Side-chain swaps in a minibinder against a group 1 truncated hemoglobin

The target was a bacterial group 1 truncated hemoglobin.

Target sequence: MKAATYSGLWLSLCLAVFGVTTLNGCSQTVPKDHLYQQLGSTVGIEKVVDALLVEIEHDPQIVHHFRDTDIARFRKLLIEQLCELSGGPCKYTGASMQESHTGFKITQADFDNLVRHLMKAMTEQNISIAAQNQLLGLLAPMYGDVVYR

Starting binder sequence: MKYTEDELLKIENEFIILIYKELGDAQHRNGGRLTEADLERAKRKILRELEAKREEKGYDPDDYRFLLNRVEADIQEAYRKLLEKERAAQ

Here is the predicted structure of the unmutated complex.
Amino acid sequence: MKAATYSGLWLSLCLAVFGVTTLNGCSQTVPKDHLYQQLGSTVGIEKVVDALLVEIEHDPQIVHHFRDTDIARFRKLLIEQLCELSGGPCKYTGASMQESHTGFKITQADFDNLVRHLMKAMTEQNISIAAQNQLLGLLAPMYGDVVYR
Amino acid sequence: MKYTEDELLKIENEFIILIYKELGDAQHRNGGRLTEADLERAKRKILRELEAKREEKGYDPDDYRFLLNRVEADIQEAYRKLLEKERAAQ
């Protein structure tokens, strides 16, 4: 059984520009944790997750999926996940997305609503739309792992 | 009818979700495999949805070009990412 995954390796790509007369912008290697910093580091991610939990609590169409959930554990694991995905120093300590969502019956509409709540939470915490787009590009590939289990 | 970049990026977010749903659904229906034919069918559907969005919002040529370029890149990136996940699952 191969438990080792490609987790945590997100590519930092940059275009190097060394002078005004070149066609490229000034080069810097994008730090591995650039998105993590744009999310406000651990404190910012905690605020986003807390705002998301409020959105879920007030949405009767989604809240039922969380009826028997250990909220403190869910909060901890989601913070770890966002921190690691964004290039931060955290390690996700939960089960795989496939294992975590087996039997949850998350529909396509539920997934859409959860994403909308997350985007709203990030906007409320003054996360730039560009940073939100980058984070969504890291989360959206998990759609099949969440919905088809 | 010129939209801000942030307004256009918000629309792109909806298409990112649609892209992964269409390709993820196709991959699921095909037993975990994702083919070039699946990609082309999904691309046609997604681009039809983008044209419908253009009609709804009244995008001028610059706004539409911004979205089209990004959505087409998002489709290719999603295809690449889902193929990588397919190989890693073997």

All structures, and the effect of every swap, were inferred from computer predictions rather than measured.

Step 1. The starting binder served as the first template, the best design so far, and received swaps of L to N at position 9 and E to Q at position 12. L9 had rested against target I129, A130 and N133, while E12 had hydrogen-bonded to N133. The predicted effect was strongly negative. Both new side chains only grazed the target, and binder D6, N13 and I16 also lost contacts. Removing a hydrophobic contact and a hydrogen bond together probably loosened this end of the first helix, though the blame could not be divided.

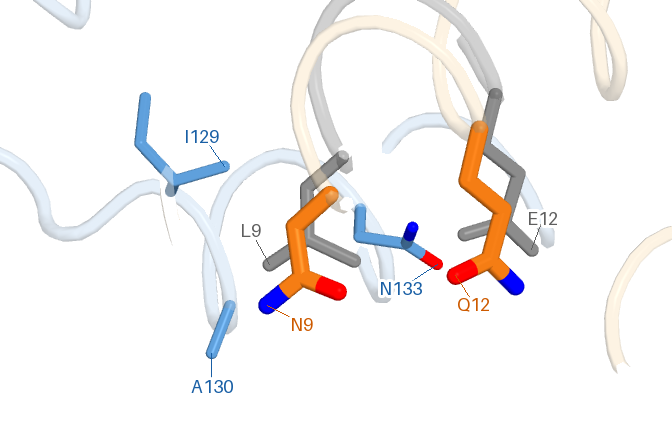
The swaps at binder positions 9 and 12 beside target I129, A130 and N133, with old side chains gray, new ones orange and target residues blue. Dashes in these pictures mark polar contacts in a single prediction; the text counts only contacts that most of the models share.

Step 2. The template was given N to L at position 13, where the asparagine had touched target M119 and L136 and hydrogen-bonded to N133. This variant was predicted to bind more weakly. Leucine reached the same residues but could not form the bond, and binder I16 lost touch with target L136. Despite its hydrophobic neighbors, the position seemed to need a polar tip.

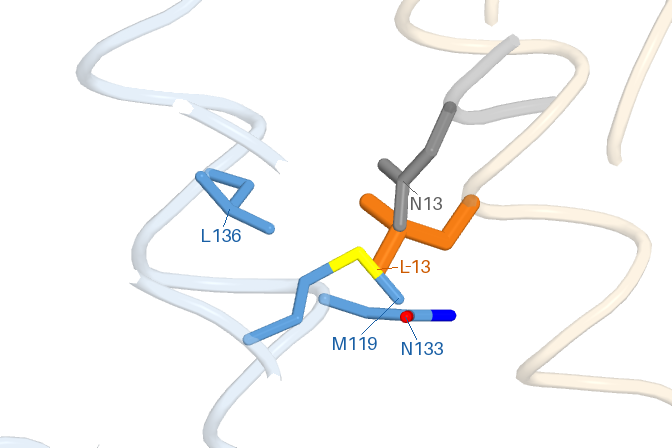
N to L at binder position 13, with target M119, N133 and L136.

Step 3. Y to D at position 20 was combined with L to M at position 82. Y20 had lain against target A140 and P141, and L82, in the third helix, had only brushed P141. Predicted binding was far weaker. The variant could not be placed reliably on the target, so its contacts were unknown. Trading an aromatic ring for a small charged group over a nonpolar patch was a plausible cause, but neither swap was tested alone.

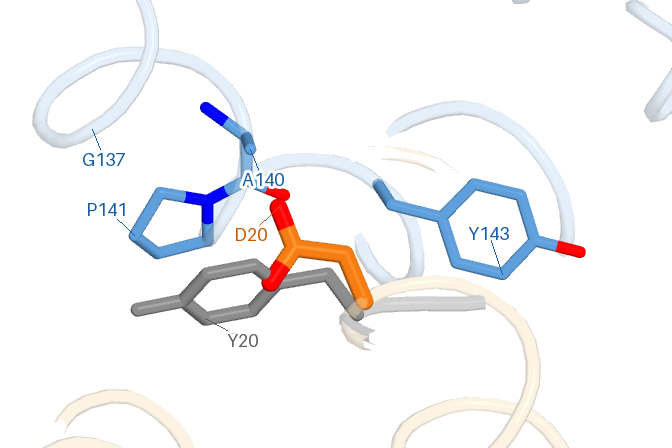
Y to D at binder position 20, overlaid on the template's pose, with target G137, A140, P141 and Y143.

Step 4. The swaps were T to S at position 4 and I to V at position 17. T4, in a loop, had made no lasting contact with the target, whereas I17 had touched target V115 and L136. The predicted effect was positive, and this design became the template. S4 stayed off the interface, and V17 kept only the L136 contact. The smaller side chain may have let the helix settle more comfortably, but the contacts did not explain the gain.

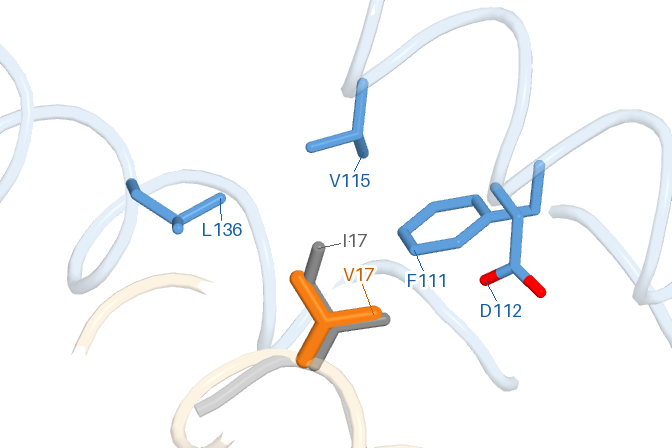
I to V at binder position 17, with target F111, D112, V115 and L136.

Step 5. Farther along the first helix, H to R at position 28 replaced a histidine that had leaned on target Y148. The design was predicted to bind more weakly. Arginine still touched Y148, but nearby binder D25 lost both its hydrogen bond and its close fit to that tyrosine. New contacts from binder K21 and K85 did not compensate. A compact ring perhaps suited this spot better than a long, flexible chain.

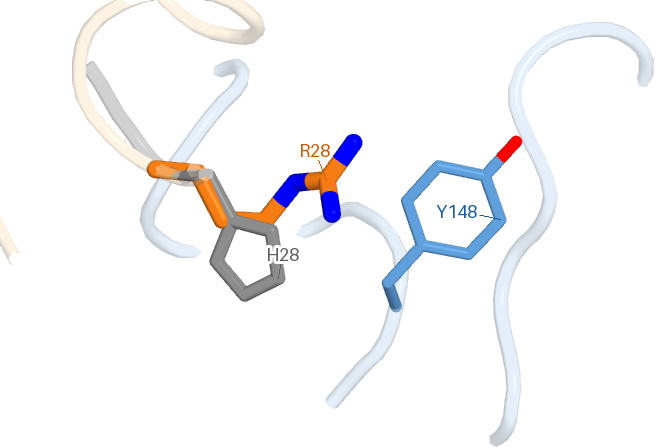
H to R at binder position 28, with target Y148.

Step 6. The same histidine beside target Y148 was exchanged again, with H to M at position 28. The predicted effect was negative. Methionine kept the contact, while binder D25 no longer lay against the tyrosine. Since this replacement was neutral, arginine's charge was unlikely to be the whole explanation in step 5, and losing the ring looked like the common factor.

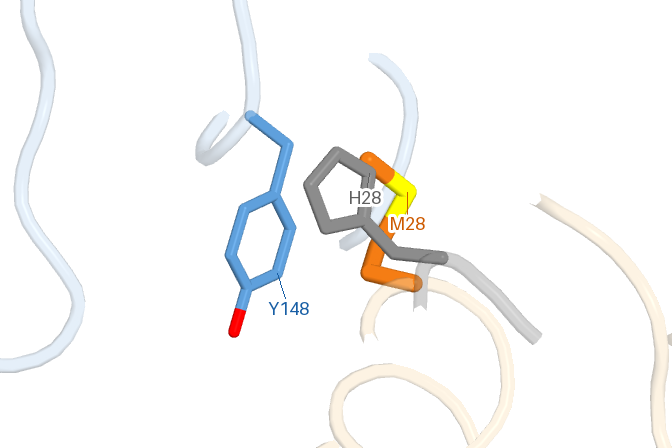
H to M at binder position 28, with target Y148.

Step 7. In the second helix, E to R at position 40 reversed the charge of a residue with no regular target contact. Predicted binding was essentially unchanged, and the template kept E40. The arginine also stayed clear of the target, which probably explained why its charge mattered so little.

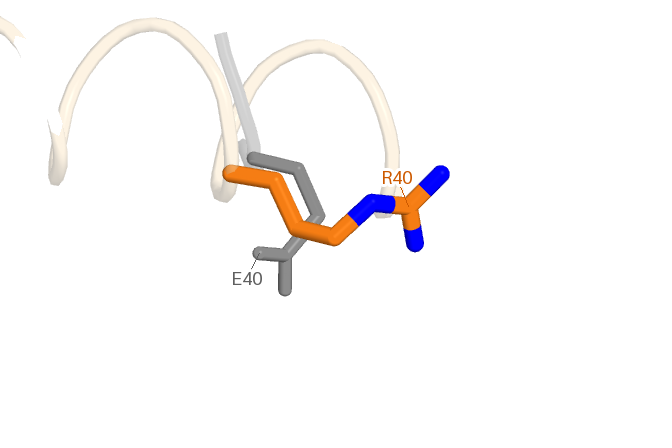
E to R at binder position 40, with no target residue near enough to show.

Step 8. N to L at position 13 was repeated, now on the template carrying S4 and V17. N13 had sat among target M119, N133 and L136, hydrogen-bonded to N133. This time the variant was predicted to bind much more weakly. Leucine again kept the neighbors without the bond, and binder I16 and V17 both came away from target L136. The polar link to N133 may have helped hold those hydrophobic residues in place.

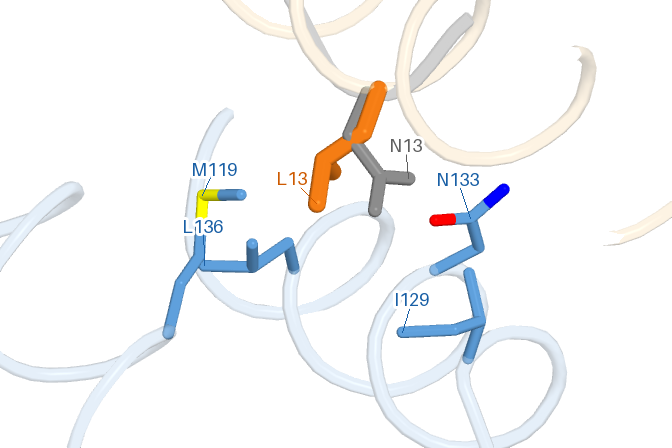
N to L at binder position 13, with target M119, I129, N133 and L136.

Step 9. D to E at position 25 lengthened an acidic side chain that had nestled against target Y143 and Y148 and hydrogen-bonded to both. The predicted effect was negative. Glutamate bonded to target Q108 instead and still touched Y148, but gave up the bonds to the tyrosines. With the charge unchanged, the likely problem was reach: the extra methylene put the carboxylate in a less suitable place.

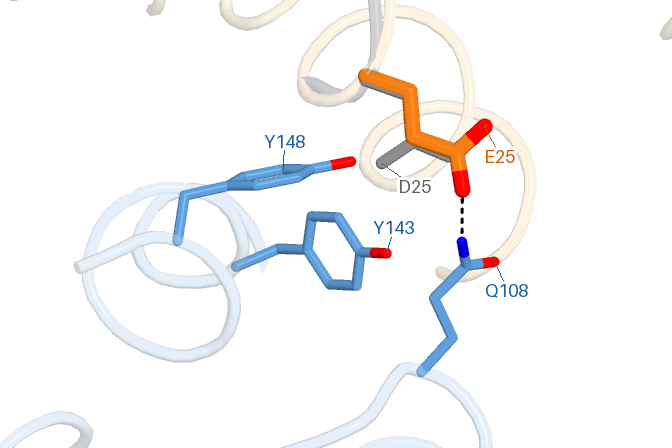
D to E at binder position 25, with the template overlaid on the new pose, beside target Q108, Y143 and Y148.

Step 10. E to Q at position 12 was tried by itself, altering the glutamate that had hydrogen-bonded to target N133. The prediction was for weaker binding. Glutamine made only glancing contact with N133, perhaps because a neutral amide accepts hydrogen bonds less strongly than a carboxylate. The drop was smaller than in step 1, hinting that the swap at position 9 had also cost something, although the templates differed.

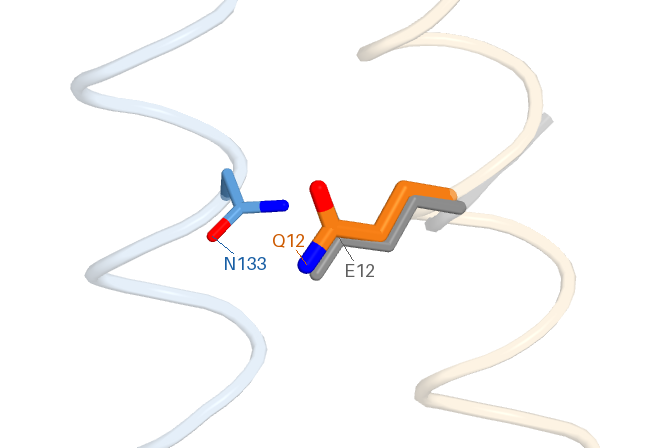
E to Q at binder position 12, with target N133.

Step 11. With H to K at position 28, lysine took the place of the histidine resting on target Y148. The predicted effect was strongly negative. Lysine hardly reached Y148, and binder D25 lost its close fit to target Y143. Like arginine and methionine, it lacked a flat ring to set against the tyrosine, and its poorer contact may have explained why it fared worst of the three.

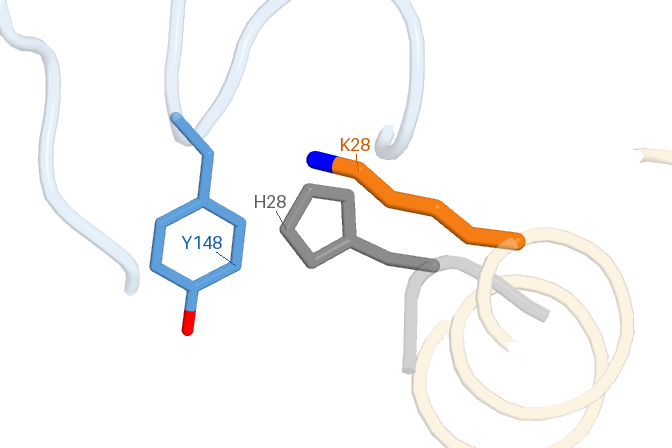
H to K at binder position 28, with target Y148.

Step 12. N to Q at position 13 extended the amide that had bonded to target N133 amid M119 and L136. This design was predicted to bind more tightly and was adopted as the template. Glutamine preserved those contacts and added a hydrogen bond to target Q132. Binder I16 gained contact with N133, although D6 left target I129. Unlike leucine, glutamine kept the polar tip, and its extra length apparently brought another partner within range.

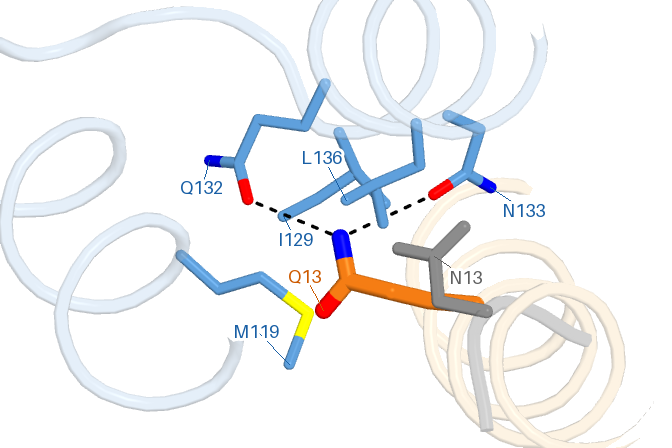
N to Q at binder position 13, with target M119, I129, Q132, N133 and L136.

Step 13. In the third helix, K to M at position 81 replaced a lysine that had hydrogen-bonded to the backbone of target G137. The predicted effect was neutral, so K81 stayed. Methionine lay against target L138 and P141 instead, and this hydrophobic contact seemed to offset the lost bond.

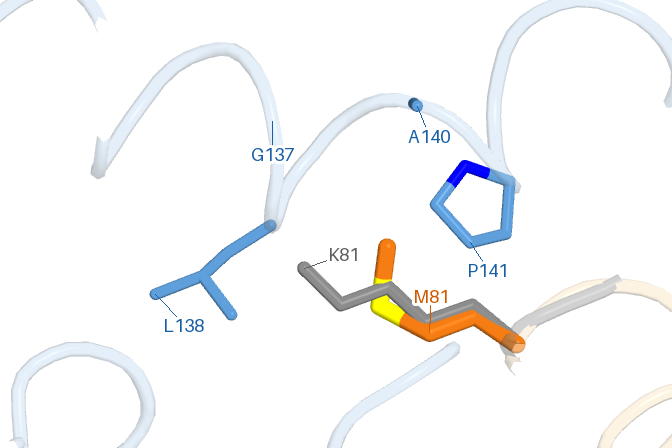
K to M at binder position 81, with the template overlaid on the new pose, beside target G137, L138, A140 and P141.

Step 14. S to T at position 4 restored the original residue in a loop that had stayed off the interface. The design was predicted to bind about as well as the template, which retained S4. Threonine made no lasting contact either. This suggested that the gain in step 4 had come mainly from valine at position 17.

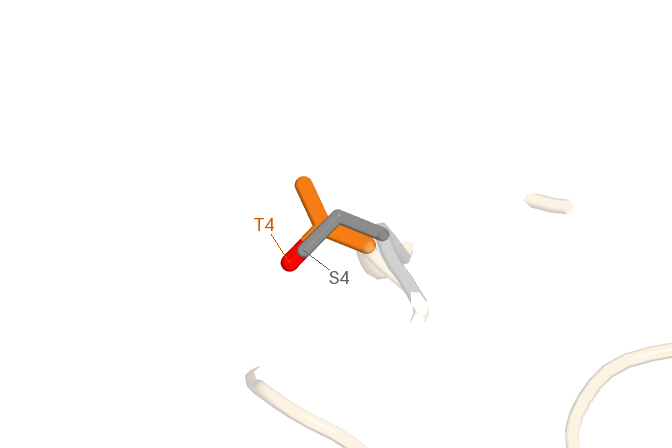
S to T at binder position 4, with no target residue near enough to show.

Step 15. I to T at position 16 was paired with L to I at position 82. In the template, I16 had touched target N133 and L136, and L82 had rested on target P141. Together the swaps had a negative predicted effect. T16 kept only L136, I82 lost regular contact with the target, and binder E12 no longer bonded to N133. Reduced hydrophobic coverage at either site could have been responsible.

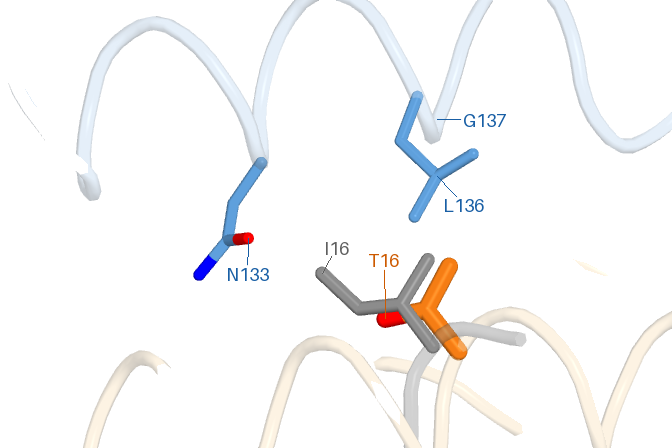
I to T at binder position 16, with target N133, L136 and G137.

Step 16. K to R at position 10 changed a lysine that had lain along target I129. Tighter binding was predicted, and the variant became the template. Arginine kept that contact and formed hydrogen bonds to target T123 and Q132, while binder D6 returned to I129. The charge was the same, so the benefit probably came from the guanidinium group, which reaches farther and can engage several partners at once.

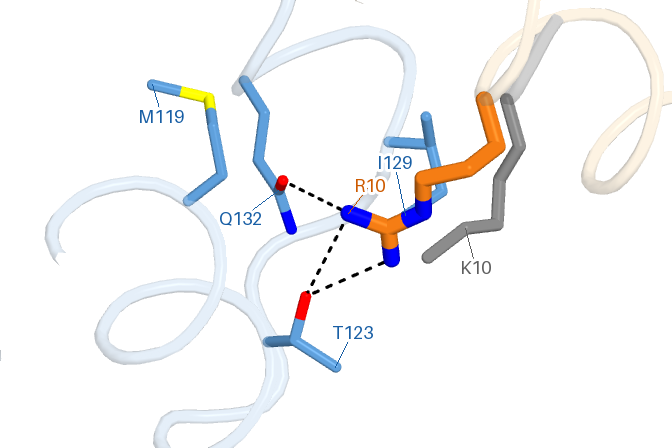
K to R at binder position 10, with target M119, T123, I129 and Q132.

Step 17. Q to N at position 13 shortened the side chain that had touched target M119 and hydrogen-bonded to Q132 and N133. The design was predicted to bind far more weakly. Asparagine kept the N133 bond and touched L136 but no longer bonded to Q132. Binder R10 also lost its bonds to T123 and Q132, and I16 left N133. R10 and Q13 thus appeared to form a network around target Q132, with the glutamine supporting the arginine's placement.

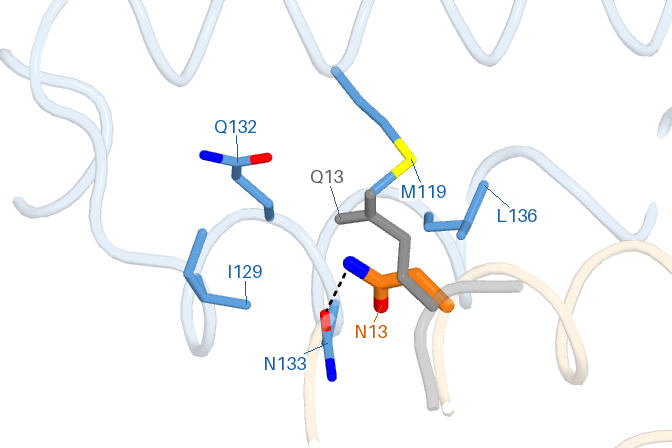
Q to N at binder position 13, with target M119, I129, Q132, N133 and L136.

Step 18. H to Q at position 28 came with K to Y at position 85. H28 had touched target Y148, and K85 had formed a salt bridge with target D145. The pair's predicted effect was negative. Q28 still met Y148, and Y85 spread over target P141, M142 and D145, hydrogen-bonding to the aspartate. However, the salt bridge was gone, binder V17 left L136, and D25 no longer lay against Y148. Since every earlier replacement of H28 had lowered predicted binding, tyrosine at position 85 could not be judged separately.

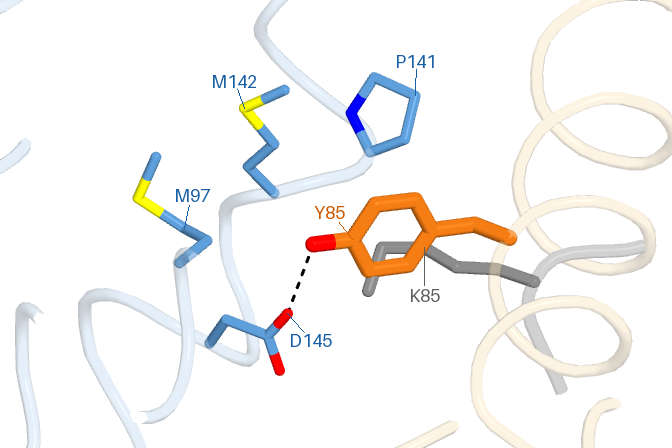
K to Y at binder position 85, with target M97, P141, M142 and D145.

Step 19. The swaps were R to N at position 10 and K to N at position 85. R10 had bonded to target T123 and Q132 while touching I129, and K85 had paired with target D145. This variant was predicted to bind more weakly and was set aside. N10 retained only the I129 contact, N85 merely skimmed target P141, and binder D6 lost I129. Asparagine was probably too short to reach the former polar partners and had no charge for the salt bridge, but the two swaps' shares were unresolved.

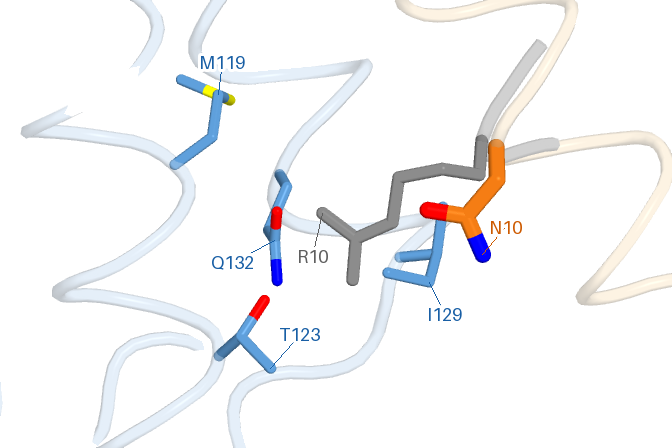
R to N at binder position 10, with target M119, T123, I129 and Q132.

The best design overall came from step 16 and carried S4, R10, Q13 and V17. It was predicted to bind far more tightly than the starting binder, with a confidently modelled interface.

Final binder sequence: MKYSEDELLRIEQEFIVLIYKELGDAQHRNGGRLTEADLERAKRKILRELEAKREEKGYDPDDYRFLLNRVEADIQEAYRKLLEKERAAQ

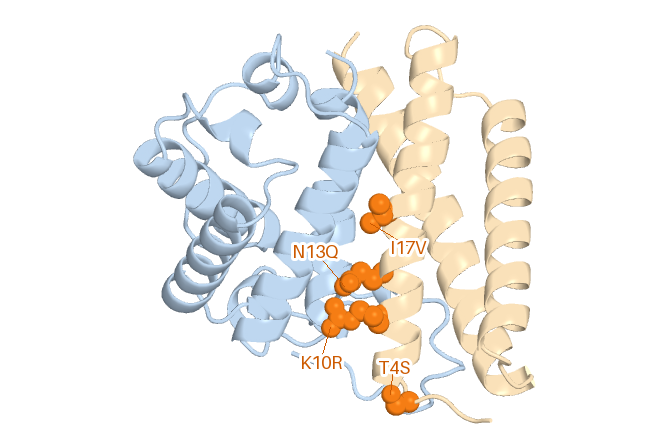
The whole final complex, with the target pale blue, the binder pale orange and side chains that differ from the start as orange spheres.

Against this target, the predictions favored an interface carried by the binder's first helix, with support from the third. At one end they preferred long hydrogen-bonding side chains: R10 for target T123 and Q132, Q13 for Q132 and N133, and acidic E12 for N133. Valine appeared to suit position 17 beside target L136. The best design also kept L9 on target I129 and A130, I16 on L136, Y20 on A140 and P141, and L82 on P141, although these were changed only in paired swaps. At the other end, short, acidic D25 was favored between target Y143 and Y148, with the H28 ring against Y148. Binder K21 and K85 formed salt bridges to target D112 and D145, but their individual worth was not established.

The predictions argued against leucine or asparagine at binder position 13, glutamine at 12, glutamate at 25 and long, flexible side chains at 28. They also urged caution in putting small polar residues on the hydrophobic patches. Position 81 accepted either lysine or methionine, and the swaps at positions 4 and 40, away from the target, made little predicted difference.